# A nanobody against a YraN family protein

The surface we are looking at belongs to a YraN family protein. It is built mainly from strands rich in hydrophobic side chains, bordered by loops that carry charged and polar residues. A nanobody covers this surface, and we will compare a series of its mutants. Every structure and binding effect you meet here is computed, and none is measured.

Here is the target: MVSRLRYFVGYFGELLVSIYLKLKFYNVIKRRFRCKLGEIDLIVSKKRELIFIEVKTSLFGKEVPISHFQCQSIINSSKYFLSKNLDFLDYSVRYDLCFLSLRRRPIYIKNAWIEQW

And here is the starting nanobody: EVQLVESGGGLVQPGGSLRLSCAASGFTVEDEILSWVRQAPGKGLEWIGRIIAYGYIAYNPSLKSLVTISRDNSKNTLYLQMNSLRAEDTATYYCAKTDDGIVDYSPGLAGLDYWGQGTTVTVSS

Co-folded model of the target and the binder:
Amino acid sequence: MVSRLRYFVGYFGELLVSIYLKLKFYNVIKRRFRCKLGEIDLIVSKKRELIFIEVKTSLFGKEVPISHFQCQSIINSSKYFLSKNLDFLDYSVRYDLCFLSLRRRPIYIKNAWIEQW
Amino acid sequence: EVQLVESGGGLVQPGGSLRLSCAASGFTVEDEILSWVRQAPGKGLEWIGRIIAYGYIAYNPSLKSLVTISRDNSKNTLYLQMNSLRAEDTATYYCAKTDDGIVDYSPGLAGLDYWGQGTTVTVSS
């Protein structure tokens, strides 16, 4: 029930963000990339910029923290992705964060974290 | 109408602590994107940090160890706790509100649409 609903909200949340980005003329490269170092919800590109996006969903607008460990895991996974997708090696890299809820307005944050943590 | 009123500034000794308040009216702080920004005399604006509706807080990395942003939703008030203050922290401190919901914005000064009048903090012996 709740876990199943969280799965669908997370899945449709990522889908909605991908559609929003397509409408803003981003190219969606990959959804739900997984590797031994972690998982990345969305990978998109625009104008030689490769963007790794974490999508946080909350059914009731609760606070949804993102930990330093999760940020580092996404950074490590992005490096793995680049090692396997050499066409993007000359792209600049950016990490974005998106919050979605049924009860609050969505928020999209560019450059939500930087490698120099 | 949107209003932001900063308070809590004043004189403080080096090494001291101070908590600034930003009383909001015309909107609910819990639902909005709010930032702290400062301007030292003769200098440009420096972004301190931001809090959003989902509880995510981002800080300027150079200031992260010195400041803590919080809010009290029952008082509709944003706070900036500053510790271990130094002379270089002397500045006018502002709180600011971003107006847009789904907005492409980076950490920093972009997208700050409503500003308070500021409160001055002086760190001096």

Numbering runs sequentially along each chain and follows no antibody scheme. Each mutant is made from, and compared with, the best design so far, which I call the template.

## CDR3 along the target's strand

We begin in the binder's CDR3 with Y105S. The tyrosine rests against target I109, and its backbone hydrogen-bonds to the backbone of target K110. The mutant is predicted to bind more tightly, so it becomes our template.

Serine gives up the packing but keeps the backbone bond. Elsewhere, binder I102 now meets target Y108, while binder Y54 gains contact with target G61 and a hydrogen bond to S101, and loses its backbone bond to V64. Perhaps a smaller side chain lets the loop settle more comfortably.

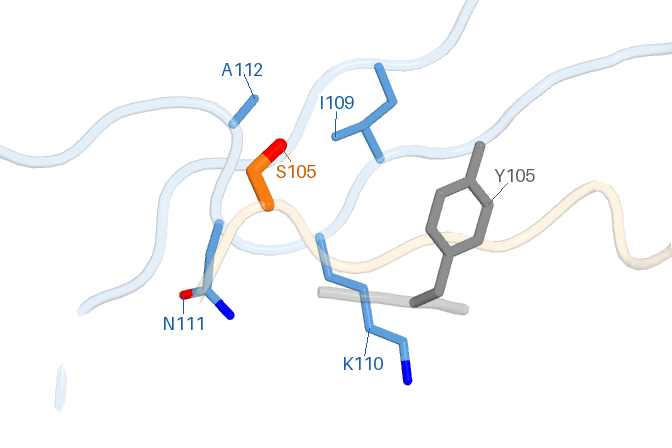
Y105S near target I109, K110 and N111, with the old binder laid onto the new pose, the old side chain gray, the new one orange and target residues blue. In every panel, a dashed line is a polar contact in that particular model; the text goes by what most predictions agree on, which may be fewer bonds.

Now take I102G, which removes an isoleucine lying against target Y108 and K110. This substitution is expected to hurt. Glycine only grazes Y108, and binder D104 also loses its packing against K110. The likely cost is lost nonpolar contact, possibly along with a floppier loop.

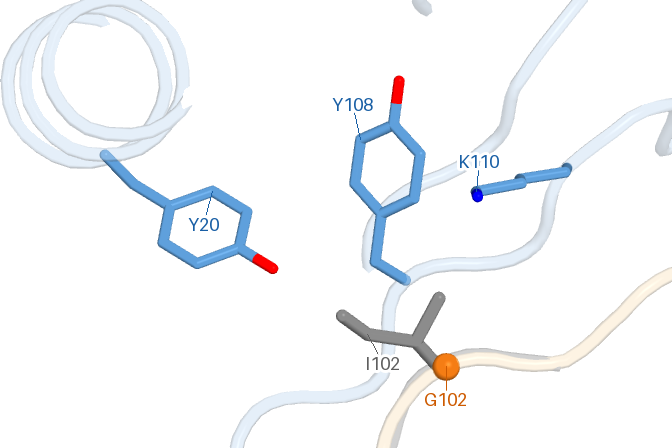
I102G beside target Y20, Y108 and K110.

## Around target R105, I107 and Y108

Over in CDR1, E32Q changes a glutamate that forms a salt bridge with target R105. The predicted effect is negative. The mutant cannot be placed reliably on the target, so I have no new contacts to describe. Glutamine is close to glutamate in size but neutral, which suggests that the charge matters.

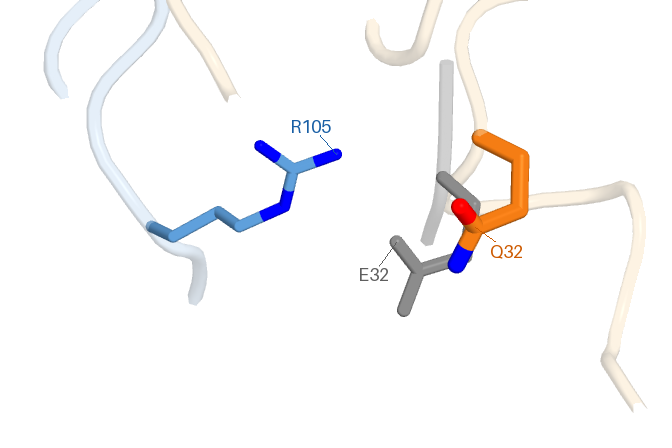
E32Q with target R105.

The same arginine makes a backbone hydrogen bond with D99 of the binder's CDR3, and D99E lengthens that acid by one carbon. Predicted binding is essentially unchanged, and we keep the aspartate. The bond survives, as you might expect of one made through the main chain. A new contact between binder P61 and target W117 brings no evident benefit.

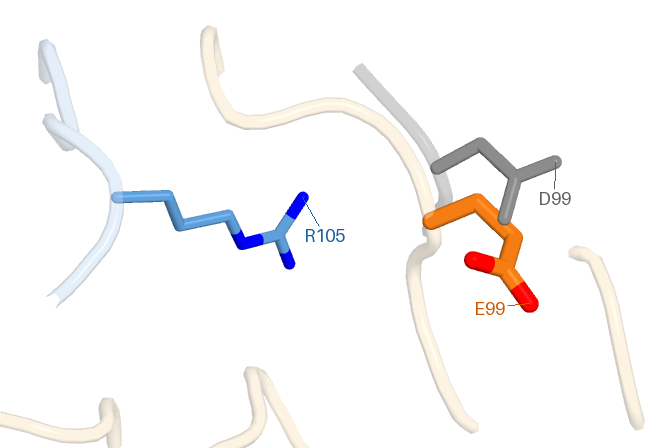
D99E with target R105.

Back in CDR1, I33M replaces an isoleucine that leans on target I107. Here we get a predicted loss. Methionine still reaches I107, but binder Y54 loses its contact with target G61 and a hydrogen bond to S101, and binder D104 comes away from target K110. The stiffer, branched isoleucine may be better at holding the surrounding interface in position.

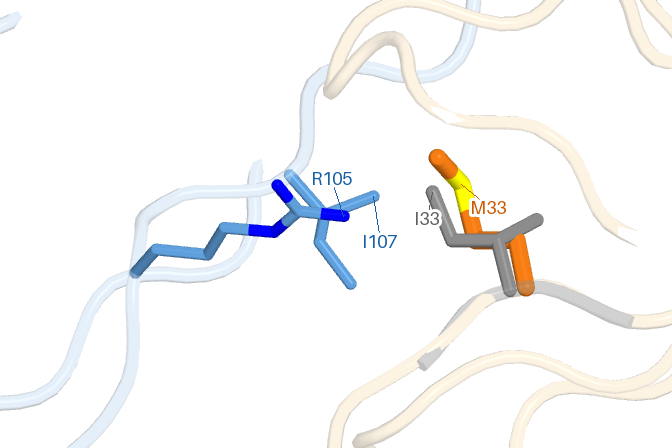
I33M near target R105 and I107.

With I102W, we put a large ring where the binder's isoleucine touches target Y108 and K110. The predicted effect is neutral, and isoleucine stays. Tryptophan keeps both partners and extends to target Y20 and K24, while binder Y54 again loses its G61 contact and an S101 hydrogen bond. Set beside the glycine mutant, this suggests that the position needs some nonpolar bulk, but that more brings no net return.

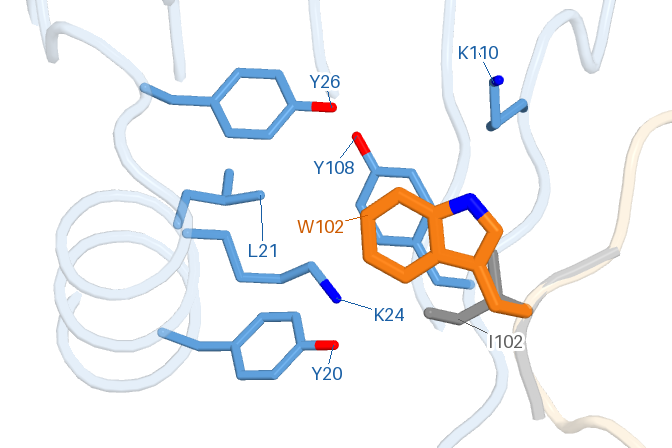
I102W among target Y20, K24, Y108 and K110.

## CDR2 and the hydrophobic patch

Let us move to CDR2 and I52Y. This isoleucine sits on target F99 and I107, hydrophobic residues on the strands. The mutant is predicted to bind far more weakly. No dependable bound arrangement emerges, but a long ring with a polar tip plausibly fails to fit the space that isoleucine fills.

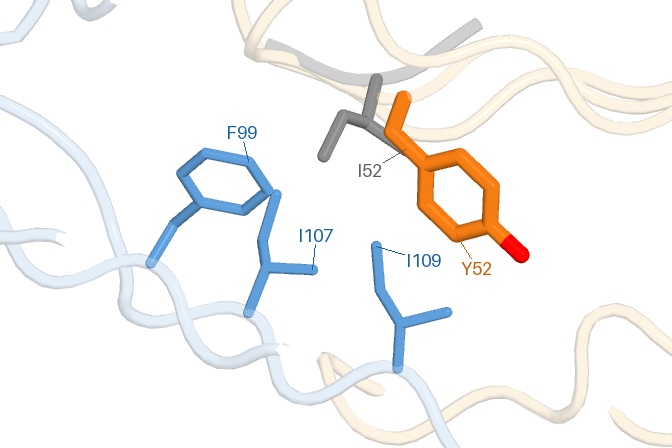
I52Y facing target F99, I107 and I109.

Nearby is Y54D. The binder's tyrosine touches target G61, F99, L100, S101, R104 and I107, and it hydrogen-bonds to S101 and the backbone of R105. The substitution is expected to reduce affinity sharply, and the mutant's position on the target is uncertain. An acid might look attractive near those arginines, but aspartate is probably too short and too polar to replace a ring with such broad contact.

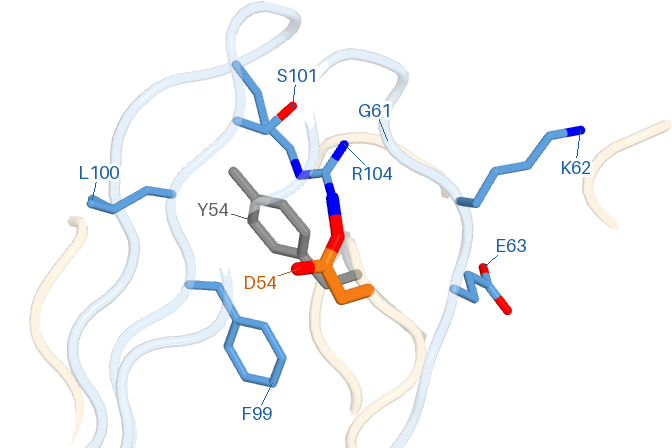
Y54D with target residues including G61, F99, S101 and R104.

In Y56W, we change a binder tyrosine that lies across target I66, L97, F99 and I109 and hydrogen-bonds to the backbone of A112. Predicted affinity holds about level, so the template stands. Tryptophan loses the hydrogen bond and the I66 contact, but covers L97, F99, I109 and A112. Apparently another aromatic face can do much the same job.

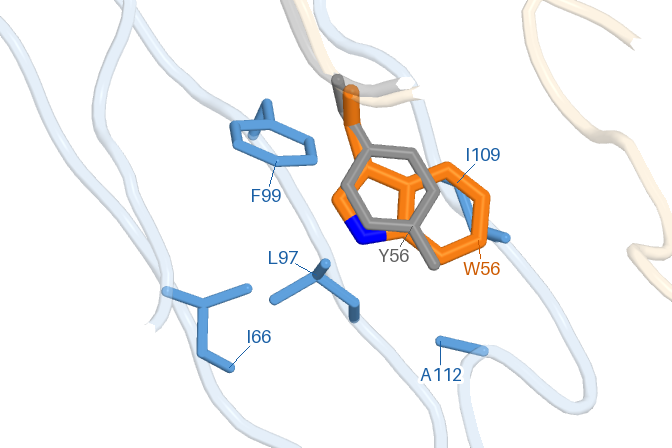
Y56W against target I66, L97, F99, I109 and A112.

What about Y56L, which trades that same ring on the hydrophobic patch for a branched aliphatic chain? This one is expected to hurt, and its contacts cannot be assigned with confidence. Since tryptophan manages without the bond to target A112, the likelier problem is that leucine offers less flat surface.

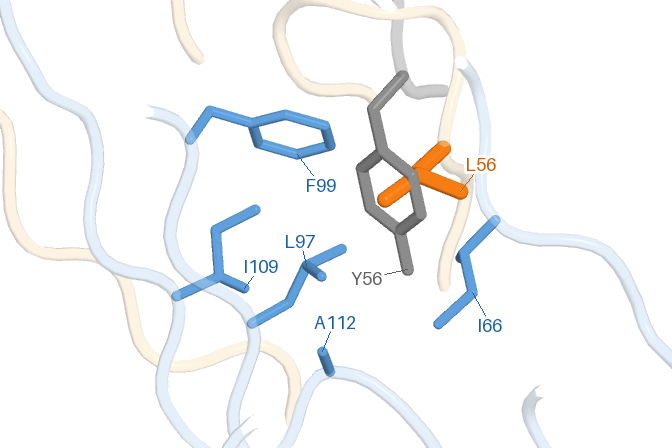
Y56L against target I66, L97, F99, I109 and A112.

I52L exchanges the binder isoleucine on target F99 and I107 for its isomer. The predicted loss is large, and we have no trustworthy structure to inspect. Leucine matches isoleucine in size and is similarly hydrophobic, but it branches one carbon farther out. Together with the tyrosine mutant, that points to a site selective for shape.

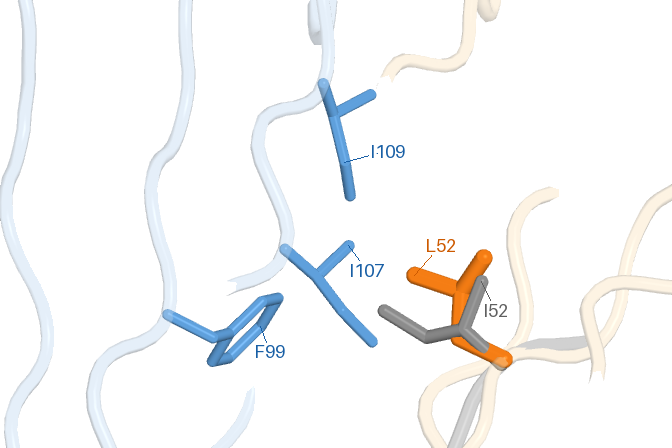
I52L facing target F99, I107 and I109.

## The patch and the neighboring CDR3 loop

In CDR3, D104F replaces an aspartate that rests against target K110 and hydrogen-bonds to N111. It makes little difference to predicted binding and is not carried forward.

The contacts do shift, though. Phenylalanine touches target I107, and its backbone pairs with Y108 and K110. Binder A53 and Y54 gain backbone bonds to target R104 and V64 respectively, and binder I102 reaches target P106. Meanwhile, binder D99 loses its bond to target R105, and Y54 its G61 contact and an S101 bond. These gains and losses seem to cancel.

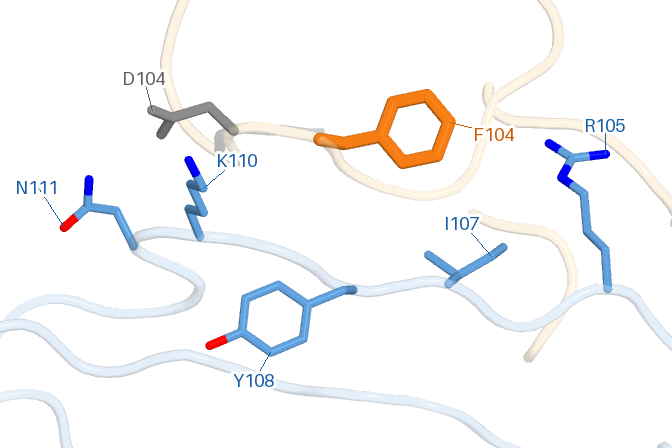
D104F near target I107, Y108, K110 and N111.

Y56K puts a lysine in place of the binder tyrosine covering target I66, L97, F99 and I109. The predicted effect is strongly negative, and how the mutant would sit is unresolved. Burying a charge against nonpolar side chains is costly, which would explain the order we see here: aromatic rings first, then leucine, then lysine.

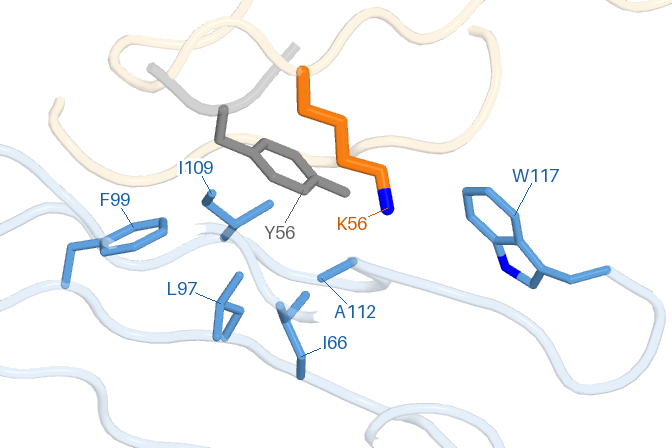
Y56K with target residues including I66, L97, F99 and I109.

Now consider P107Q, at a CDR3 proline that has no lasting contact with the target. The substitution is expected to enhance affinity greatly, and this mutant becomes the template.

Glutamine makes no persistent contact either. Binder Y54 regains its backbone bond to target V64, but that also happens in D104F, so the contacts do not explain the result. Proline restricts the backbone, and one possibility is that replacing it lets CDR3 adopt a more favorable shape.

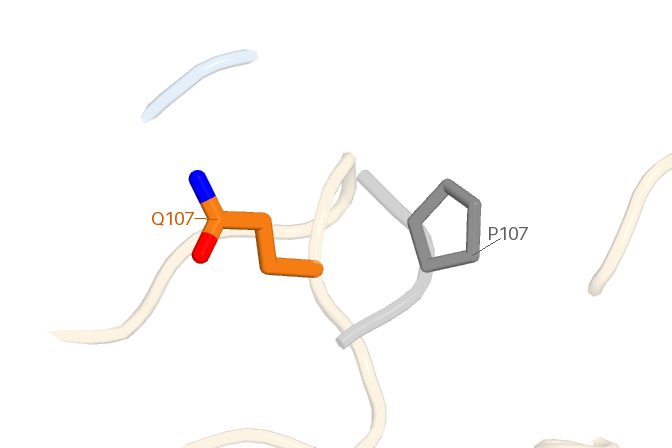
P107Q in the binder, with no target residue close enough to be drawn.

S105N changes the binder serine whose backbone pairs with target K110. We see a predicted gain, and the substitution is kept.

Asparagine preserves that pairing, packs against target N111 and hydrogen-bonds to its backbone. Binder A53 picks up contact with target R104, binder Y56 trades packing on target I66 for A112, and binder Y54 leaves target L100. Asparagine may suit this polar loop because it reaches farther than serine without the bulk of tyrosine.

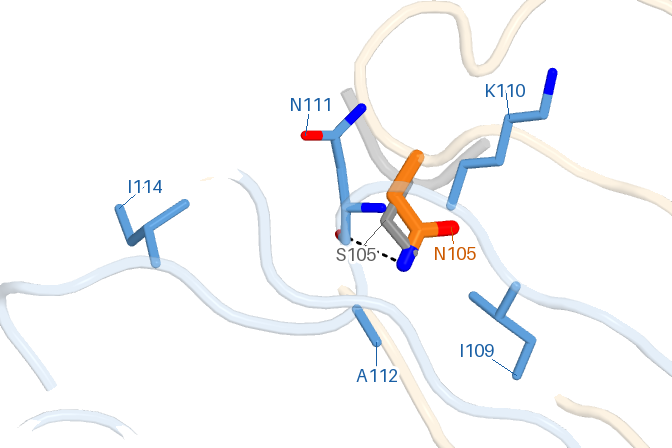
S105N near target I109, K110, N111 and A112.

## The whole interface

That template is the best design of the series. It carries Y105N/P107Q relative to the starting nanobody and is predicted to bind far more tightly.

Here is its sequence: EVQLVESGGGLVQPGGSLRLSCAASGFTVEDEILSWVRQAPGKGLEWIGRIIAYGYIAYNPSLKSLVTISRDNSKNTLYLQMNSLRAEDTATYYCAKTDDGIVDNSQGLAGLDYWGQGTTVTVSS

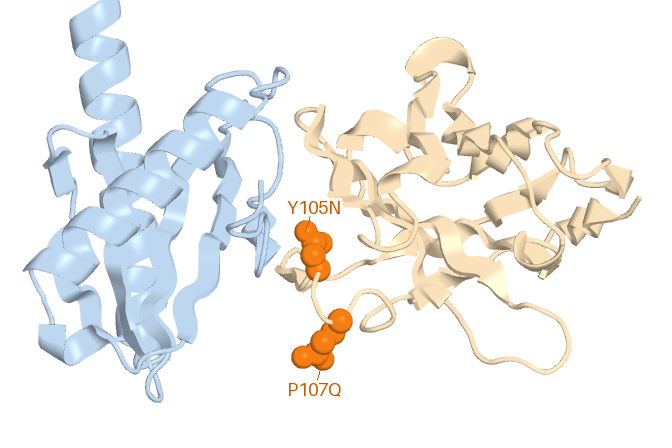
The final complex, with the target pale blue, the binder pale orange and the side chains of Y105N/P107Q as orange spheres.

So what does this target want from a binder? On its hydrophobic patch, the predictions favor a closely fitted CDR2, with isoleucine at 52, tyrosine at 54 and an aromatic ring at 56, supported by isoleucine at 33 in CDR1. Beside the patch, they favor an acid at binder position 32, facing target R105. Binder E30 and D31 form modelled salt bridges with target R104, as binder R71 does with target E63, although no mutant tests these.

CDR3 pairs its backbone with target Y108 and K110. In that binder loop, the predictions favor a substantial hydrophobic side chain at 102, asparagine at 105 and glutamine over proline at 107, while the larger side chains tried at 99, 102 and 104 offer no advantage. They argue against trimming 102 to glycine or neutralizing 32, and most strongly against reshaping 52 or replacing the rings at 54 and 56 with charged side chains.